# Mutating a nanobody against an HPt domain-containing protein

The surface covered by this nanobody was a mostly helical face of an HPt domain-containing protein from Pseudomonadota, where hydrophobic side chains lay among polar and charged ones. Every structure and binding verdict here came from computation, and none from experiment.

Target sequence: MNKNDNKTTTTIPTYKVGVDATFLHGIIDGDKQFEKELLNIFCENAHRNMVRMQECINNNDNNGWYMATHAFKGASASIGAFDLAKALEKAQKRQDATAEEKKAMLQEIRDEFRYVLDFINEELLGMS

Starting nanobody: EVQLVESGGGLVQTGDSLRLSCAASGSITFVLQMAWFRQAPGKQRELVARVMLLDITDYADFAKVRFTISRDTAKQTVYLQMSSLRPEDTAVYYCAVSAGMRAYWGQGTQVTVSS

This is the structural model for those sequences.
């Protein structure tokens, strides 16, 4: 686990932790299999809702945008992805924004989701 | 049962290009990430590039300009196009896939860049 003579491995630059690990660990109570199942469900939810958000931009579907951001916000909060949830809350409140504004908000949400993916991938690929 | 098969490594000269491929056999479920890692002699394995959900891509700093990751979802295949190769790129390159919250690793393909 621990590095003995550590390394100067070039890494993906990030200064942000996408998930509050203390919160998540409080939910999973040490059950690593449950953690994997919960994170898998989250990733499927995130993917589905980001696809749906793009569709809503394309179709000018403001109610669909609201519903997708609401669902994705709840899922994000449930695993401790609080910064992602904040970005989604902002997008939810802007359901009447222009398509261009929604594209920018979706890009911000994808950027926040990347930090969550960094956290999740470390749980899977960290010491492999 | 998923297996990863890398190809495209070899011996090349400084300045050359090389394209690595990695194909997943078997049925893989929800793919979170497809990635290339490398390990040079005496060094720790390090991320080179990855492509994630919604084609979100990340590159290590050394790879940002010279390497391009891409994938063909229909073929379950990830590629690494390497350009302007340097002796310090000499390493075993490993394909890695995260799917269904499991990590899969290839056996690695050697890339050797001579002066």
């Amino acid at each position: 686990m621990n590095k003995n003579d550590n390394k100067t491995t070039t890494t993906i630059p990030t200064y942000k932790v996408g998930v509050d690990a203390t919160f998540l660990h409080g939910i999973i109570d040490g059950d690593k299999q449950f953690e994997k199942e919960l994170l898998n469900i989250f990733c499927e939810n995130a993917h589905r809702n980001m696809v749906r958000m793009q569709e809503c931009i394309n179709n000018n579907d403001n109610n669909g945008w609201y519903m997708a951001t609401h669902a994705f916000k709840g899922a994000s909060a449930s695993i401790g992805a609080f910064d992602l949830a904040k970005a989604l809350e902002k997008a939810q409140k802007r359901q009447d924004a222009t398509a261009e504004e929604k594209k920018a908000m979706l890009q911000e949400i994808r950027d926040e989701f990347r930090y969550v993916l960094d956290f999740i991938n470390e749980e899977l690929l960290g010491m492999s | 049962e998923v297996q990863l098969v890398e190809s495209g490594g070899g011996l090349v000269q400084t300045g050359d290009s090389l394209r690595l491929s990695c194909a997943a056999s078997g049925s893989i479920t929800f793919v979170l990430q497809m990635a290339w890692f490398r390990q040079a002699p005496g060094k720790q394995r390090e991320l080179v590039a990855r492509v994630m959900l919604l084609d979100i891509t990340d590159y290590a700093d050394f790879a940002k300009v010279r390497f391009t990751i891409s994938r063909d979802t229909a073929k379950q295949t990830v590629y690494l196009q390497m350009s302007s190769l340097r002796p310090e790129d000499t390493a075993v390159y490993y394909c890695a896939v995260s799917a269904g919250m499991r990590a899969y690793w290839g056996q690695g393909t050697q890339v050797t860049v001579s002066s």

Numbering runs sequentially along each chain, without an antibody numbering scheme. Each design was made from and compared with the template, the best nanobody up to that point. CDR1, CDR2 and CDR3 are the nanobody's variable loops.

## 1. Met52Leu

I'd call Met52Leu neutral for predicted binding. In CDR2, leucine rested against the target's Leu117 as methionine had, suggesting that either hydrophobic side chain could serve. Elsewhere, the binder's Met101 lost touch with target Leu39. The template kept Met52.

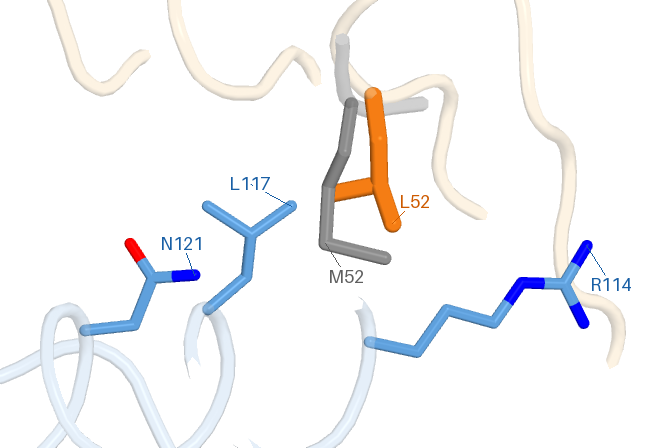
Met52Leu beside target Arg114, Leu117 and Asn121, with the old side chain gray, the new one orange and target residues blue. The close-ups each come from a single predicted structure, whose polar contacts are dashed; the text follows the consensus of the predictions, so the two can differ.

## 2. Met52Pro

Think of Met52Pro as a large downgrade to predicted binding. Methionine had covered target Leu117, but with proline the nanobody could not be placed reliably. Proline restricts the backbone and lacks an amide hydrogen, so it may have distorted CDR2 where leucine had fitted.

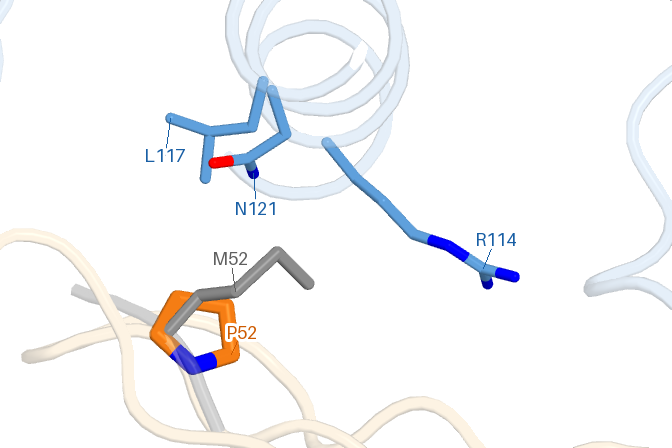
Met52Pro laid onto the template's pose, near target Arg114, Leu117 and Asn121.

## 3. Arg50Met

Arg50Met sent predicted binding far below the template's. This CDR2 arginine had formed a salt bridge with target Asp118, despite lying near the like-charged target Arg114. Methionine left no dependable binding orientation, suggesting that arginine's charged, hydrogen-bonding tip was worth more than any repulsion it caused.

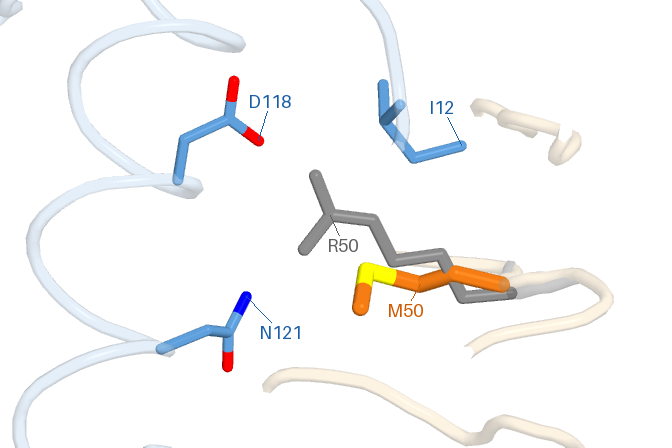
Arg50Met overlaid on the template's pose, with target Ile12, Asp118 and Asn121.

## 4. Arg102Asn

Predicted binding with Arg102Asn improved. The CDR3 arginine had made no lasting contact, whereas asparagine formed a hydrogen bond with target Lys36. A neutral amide probably suited that positively charged neighbor better than another positive charge did. This design became the template.

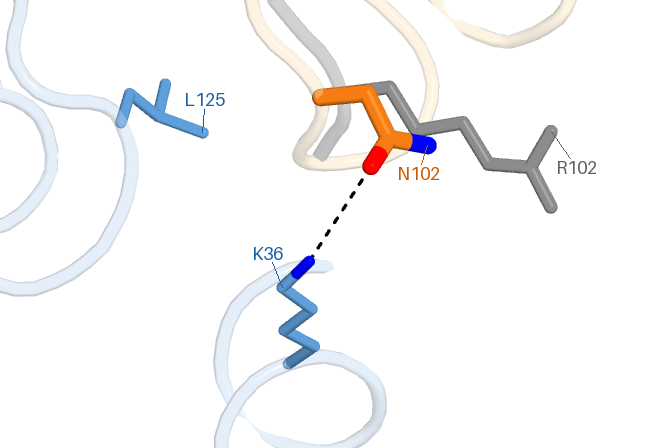
Arg102Asn with target Lys36 and Leu125.

## 5. Arg50Leu

I'd call Arg50Leu a loser for predicted binding, by a wide margin. The salt bridge to target Asp118 was no longer possible, and no convincing complex emerged. Like methionine, leucine offered only hydrophobic surface, which seemed a poor substitute opposite a carboxylate.

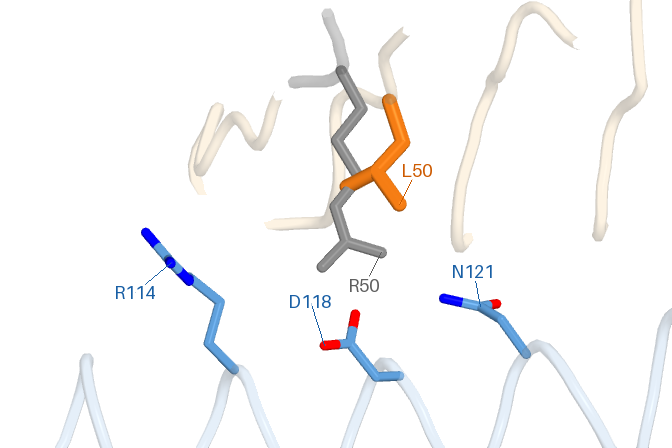
Arg50Leu near target Arg114, Asp118 and Asn121.

## 6. Phe30Thr and Leu54Met

Think of Phe30Thr with Leu54Met as a steep downgrade in modelled binding. In CDR1, phenylalanine had lain across target Cys43, Glu44 and His47, while threonine only grazed Glu44, and the nanobody shifted. In CDR2, methionine preserved leucine's contacts with target His47 and Met50. Losing the broad aromatic ring was the likelier cause, although neither mutation was tested alone.

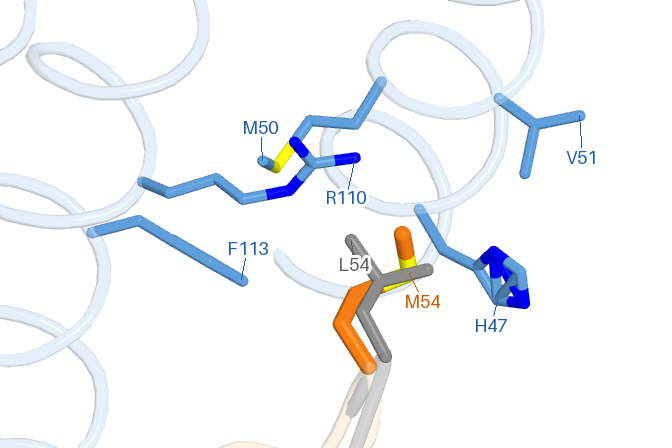
Leu54Met among target His47, Met50, Val51, Arg110 and Phe113.

## 7. Ala103Ser

Ala103Ser left predicted binding about level with the template's. The CDR3 alanine had touched target Met127, whereas serine hydrogen-bonded to the backbone of target Leu125.

The nanobody also moved. Its Phe37 reached target Met127, its Met101 reached target Cys43, and its Arg50 traded the Asp118 salt bridge for a hydrogen bond to the Met127 backbone. Gains and losses apparently cancelled, and the template kept Ala103.

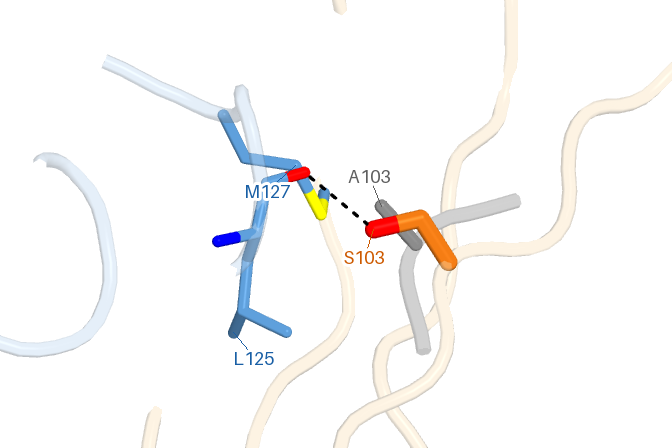
Ala103Ser beside target Leu125 and Met127.

## 8. Met101Ser

Predicted binding with Met101Ser worsened sharply. From CDR3, methionine had stretched along target Lys36, Leu39 and Asn40, and without it the complex could not be modelled with confidence. Serine was probably too short and polar to replace what looked like a hydrophobic anchor.

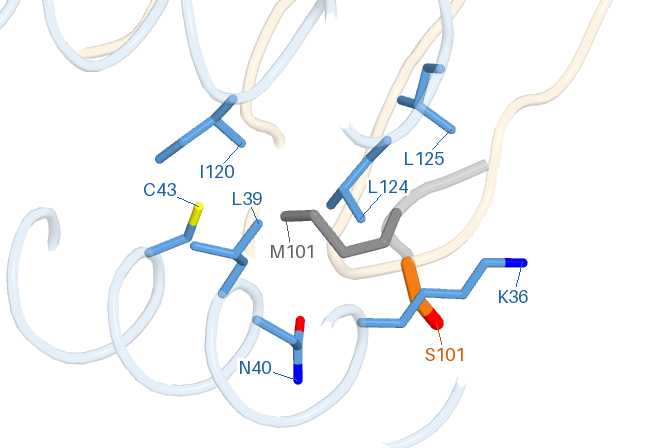
Met101Ser amid target Lys36, Leu39, Asn40, Cys43, Ile120, Leu124 and Leu125.

## 9. Arg50Gly and Leu54Met

I'd call Arg50Gly with Leu54Met a heavy loser in the predictions. The original residues had engaged target Asp118 and the His47 and Met50 patch, respectively, but the double mutant found no reliable placement. Earlier replacements suggested that removing Arg50 could have been enough, leaving the effect of Leu54Met unresolved.

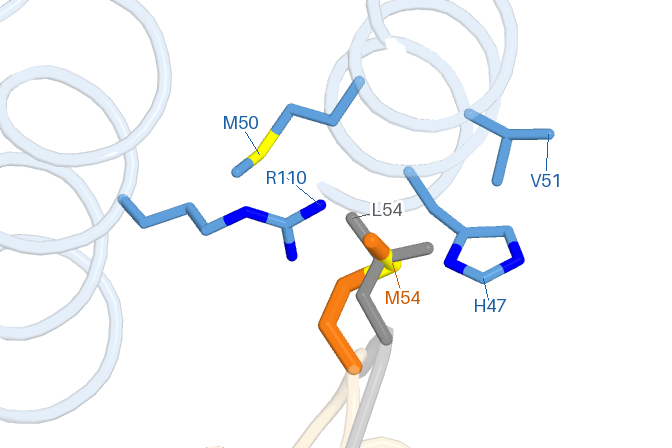
Leu54Met near target His47, Met50, Val51 and Arg110.

## 10. Gln33Met and Met52Leu

Think of Gln33Met with Met52Leu as an upgrade to predicted binding. In CDR1, glutamine had hydrogen-bonded to target Asn121. Methionine instead lay against both Asn121 and Ile12, a hydrophobic residue in a target loop. Leu52 maintained the contact with target Leu117.

Elsewhere, the binder's framework Leu47 met target Pro13, its Ser98 took up a hydrogen bond to Asn121, and its Met101 backbone bonded to target Lys36. Since Met52Leu had been neutral on the starting nanobody, Gln33Met plausibly drove the gain, though it was never tested alone. Both mutations entered the template.

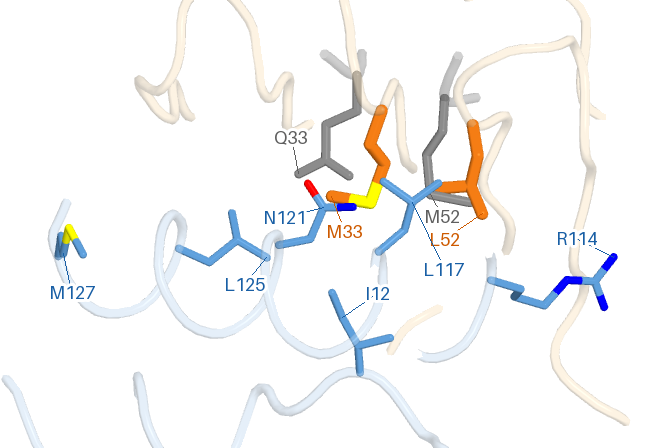
Gln33Met and Met52Leu with target Ile12, Arg114, Leu117, Asn121, Leu125 and Met127.

## 11. Ser98Thr

Ser98Thr raised predicted binding above the template's. At this CDR3 position, threonine preserved serine's hydrogen bond to target Asn121 and added contact with target Leu124 and Leu125. Its extra methyl group apparently suited a spot where polar and hydrophobic surfaces met. The mutation was carried forward.

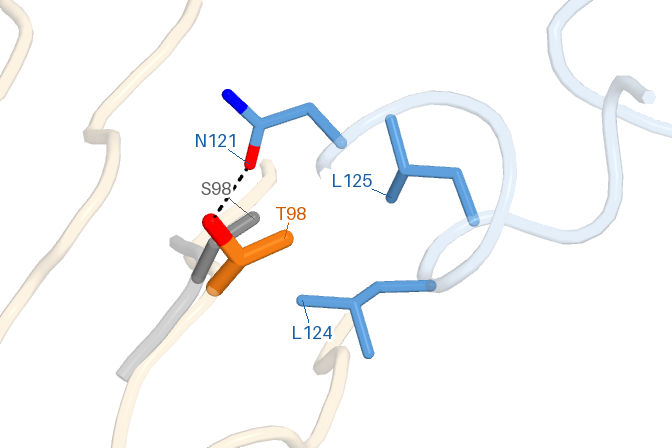
Ser98Thr beside target Asn121, Leu124 and Leu125.

## 12. Leu32Phe

Predicted binding with Leu32Phe fell steeply. The CDR1 leucine had touched target Cys43, and phenylalanine reached Asn40 as well. The binder's Leu54 gained contact with target Arg110 and its Met101 with target Ile120, but the Met101 backbone lost its hydrogen bond to target Lys36. These contacts did not explain so large a drop, though the ring may have crowded the interface.

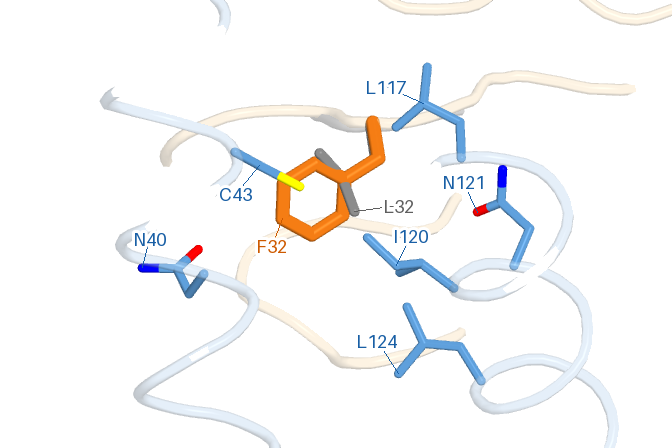
Leu32Phe among target Asn40, Cys43, Leu117, Ile120, Asn121 and Leu124.

## 13. Leu53Tyr and Asp58Phe

I'd call Leu53Tyr with Asp58Phe, both in CDR2, a loser for modelled binding. Tyrosine retained leucine's contact with target Phe113 but exchanged His47 for Leu117. Phenylalanine touched target Pro13, giving up aspartate's salt bridge to Arg114 along with its unfavorable closeness to Asp118.

The binder's Leu54 left target His47 and Met50 for Phe113, its Phe30 lost target Glu44, and its Ile56 gained Arg114. Either the missing charge pair or the disturbed packing could have caused the decline.

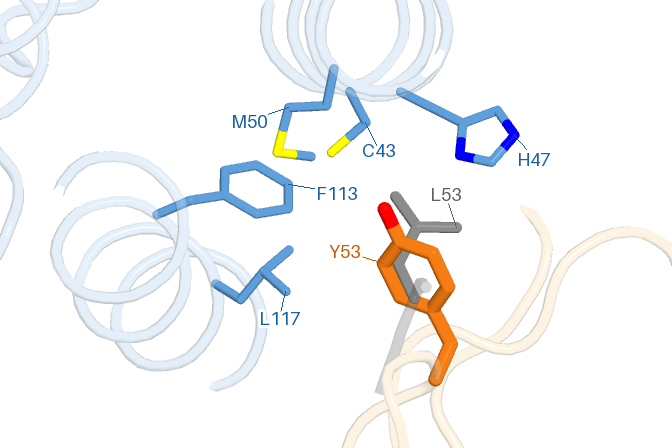
Leu53Tyr with target Cys43, His47, Met50, Phe113 and Leu117.

## 14. Leu54Glu

Think of Leu54Glu as a downgrade to expected binding. Leucine had nestled against target His47 and Met50. Glutamate hydrogen-bonded to His47 and touched Met50 and Phe113, while the binder's Ile56 picked up target Arg114. The new bond probably did not repay the cost of drawing a charge out of water onto a largely hydrophobic patch.

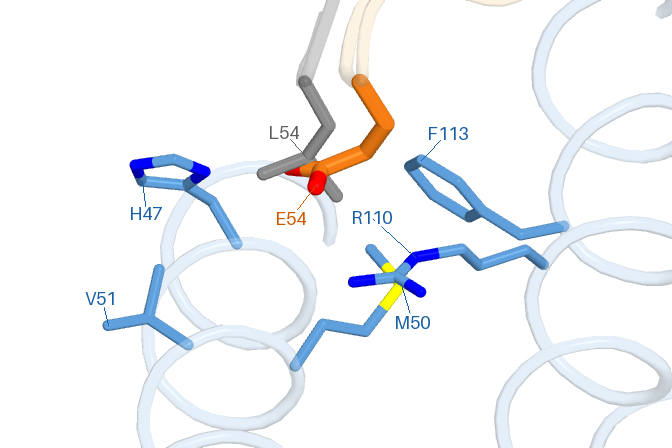
Leu54Glu among target His47, Met50, Val51, Arg110 and Phe113.

## 15. Arg50Phe and Leu54Pro

Arg50Phe with Leu54Pro put predicted binding far below the template's. No trustworthy arrangement remained in place of the salt bridge to target Asp118 and the packing against target His47 and Met50. The result matched the other losses of Arg50, although proline might also have bent CDR2 out of shape.

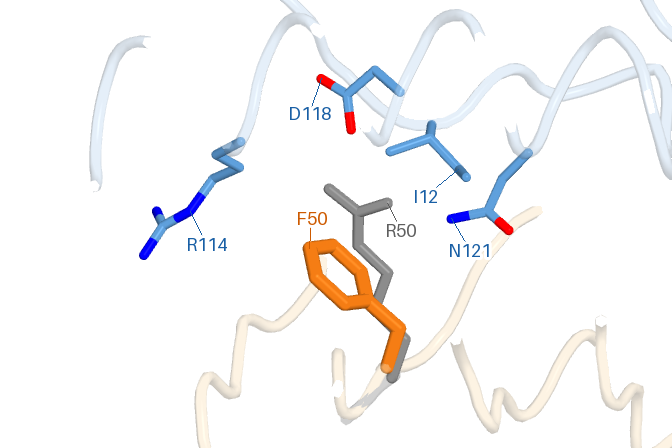
Arg50Phe superimposed on the template's pose, near target Ile12, Arg114, Asp118 and Asn121.

## 16. Met33Tyr and Asp58Tyr

Predicted binding with Met33Tyr and Asp58Tyr worsened greatly. Methionine had fitted against target Ile12 and Asn121, and aspartate had paired with target Arg114. With both tyrosines, the nanobody's position became uncertain. A rigid ring at position 33, the lost charge at 58, or both may have been responsible.

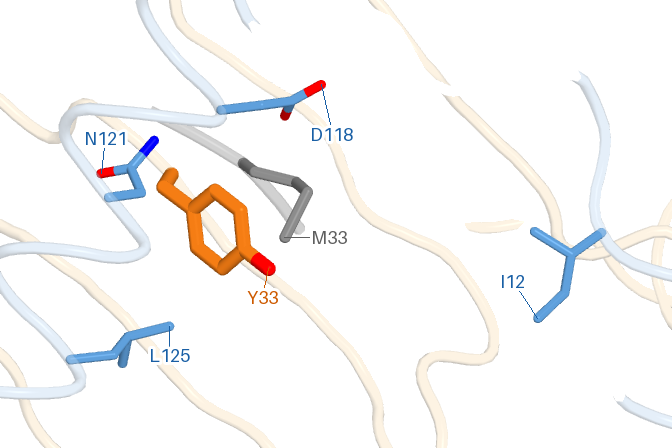
Met33Tyr near target Ile12, Asp118, Asn121 and Leu125.

## 17. Leu53Val and Leu54His

I'd call Leu53Val with Leu54His a loser by a long way in the predictions. The leucines had together covered target His47, Met50 and Phe113. The shorter valine merely brushed target Leu117, and the more polar histidine held no consistent contact.

In CDR1, Phe30 and Leu32 both lost target Cys43, and Phe30 lost Glu44 too. At the other end of the site, the binder's Met33 and Phe37 met target Leu125, and its Trp105 hydrogen-bonded to target Ser128. The leucine pair had apparently helped hold one side of the interface down.

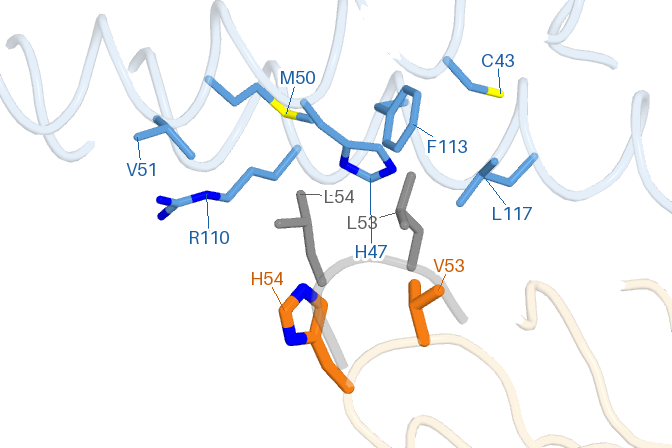
Leu53Val and Leu54His with target Cys43, His47, Met50, Val51, Arg110, Phe113 and Leu117.

## The final nanobody

The best design overall was design 11, carrying Gln33Met, Met52Leu, Ser98Thr and Arg102Asn. Its predicted binding was far better than the starting nanobody's, and its interface was modelled with confidence.

Final sequence: EVQLVESGGGLVQTGDSLRLSCAASGSITFVLMMAWFRQAPGKQRELVARVLLLDITDYADFAKVRFTISRDTAKQTVYLQMSSLRPEDTAVYYCAVTAGMNAYWGQGTQVTVSS

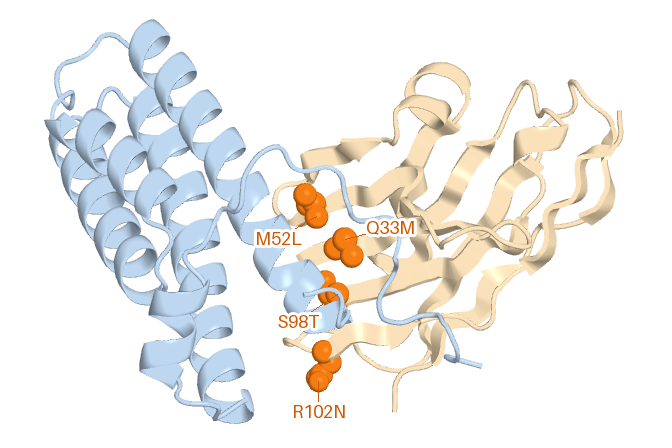
The whole final complex, with the target pale blue, the binder pale orange and the side chains that differ from the start as orange spheres.

## What this target wants from a binder

The predictions favored hydrophobic cover across the helices: binder Phe30 and Leu32 over target Cys43, leucine or methionine at binder position 52 against Leu117, and binder Leu53 and Leu54 over His47, Met50 and Phe113. They also favored the long Met101 side chain along target Lys36, Leu39 and Asn40, and Met33 reaching toward target Ile12. Support for positions 30, 33 and 53 came only from paired mutations.

Among polar contacts, the models favored binder Arg50 opposite target Asp118, since every design that replaced it fared far worse. Binder Asp58 opposite Arg114 also looked worth keeping, though it was never changed alone. The individually tested gains came from small polar side chains matched to their surroundings: Asn102 beside target Lys36, and Thr98 between target Asn121, Leu124 and Leu125.

The predictions argued against removing Arg50, shrinking Met101 to serine, and placing proline at 52, phenylalanine at 32 or glutamate at 54. New contacts alone were a poor guide, and they tended to pay off when the existing packing and charge pairs survived alongside them.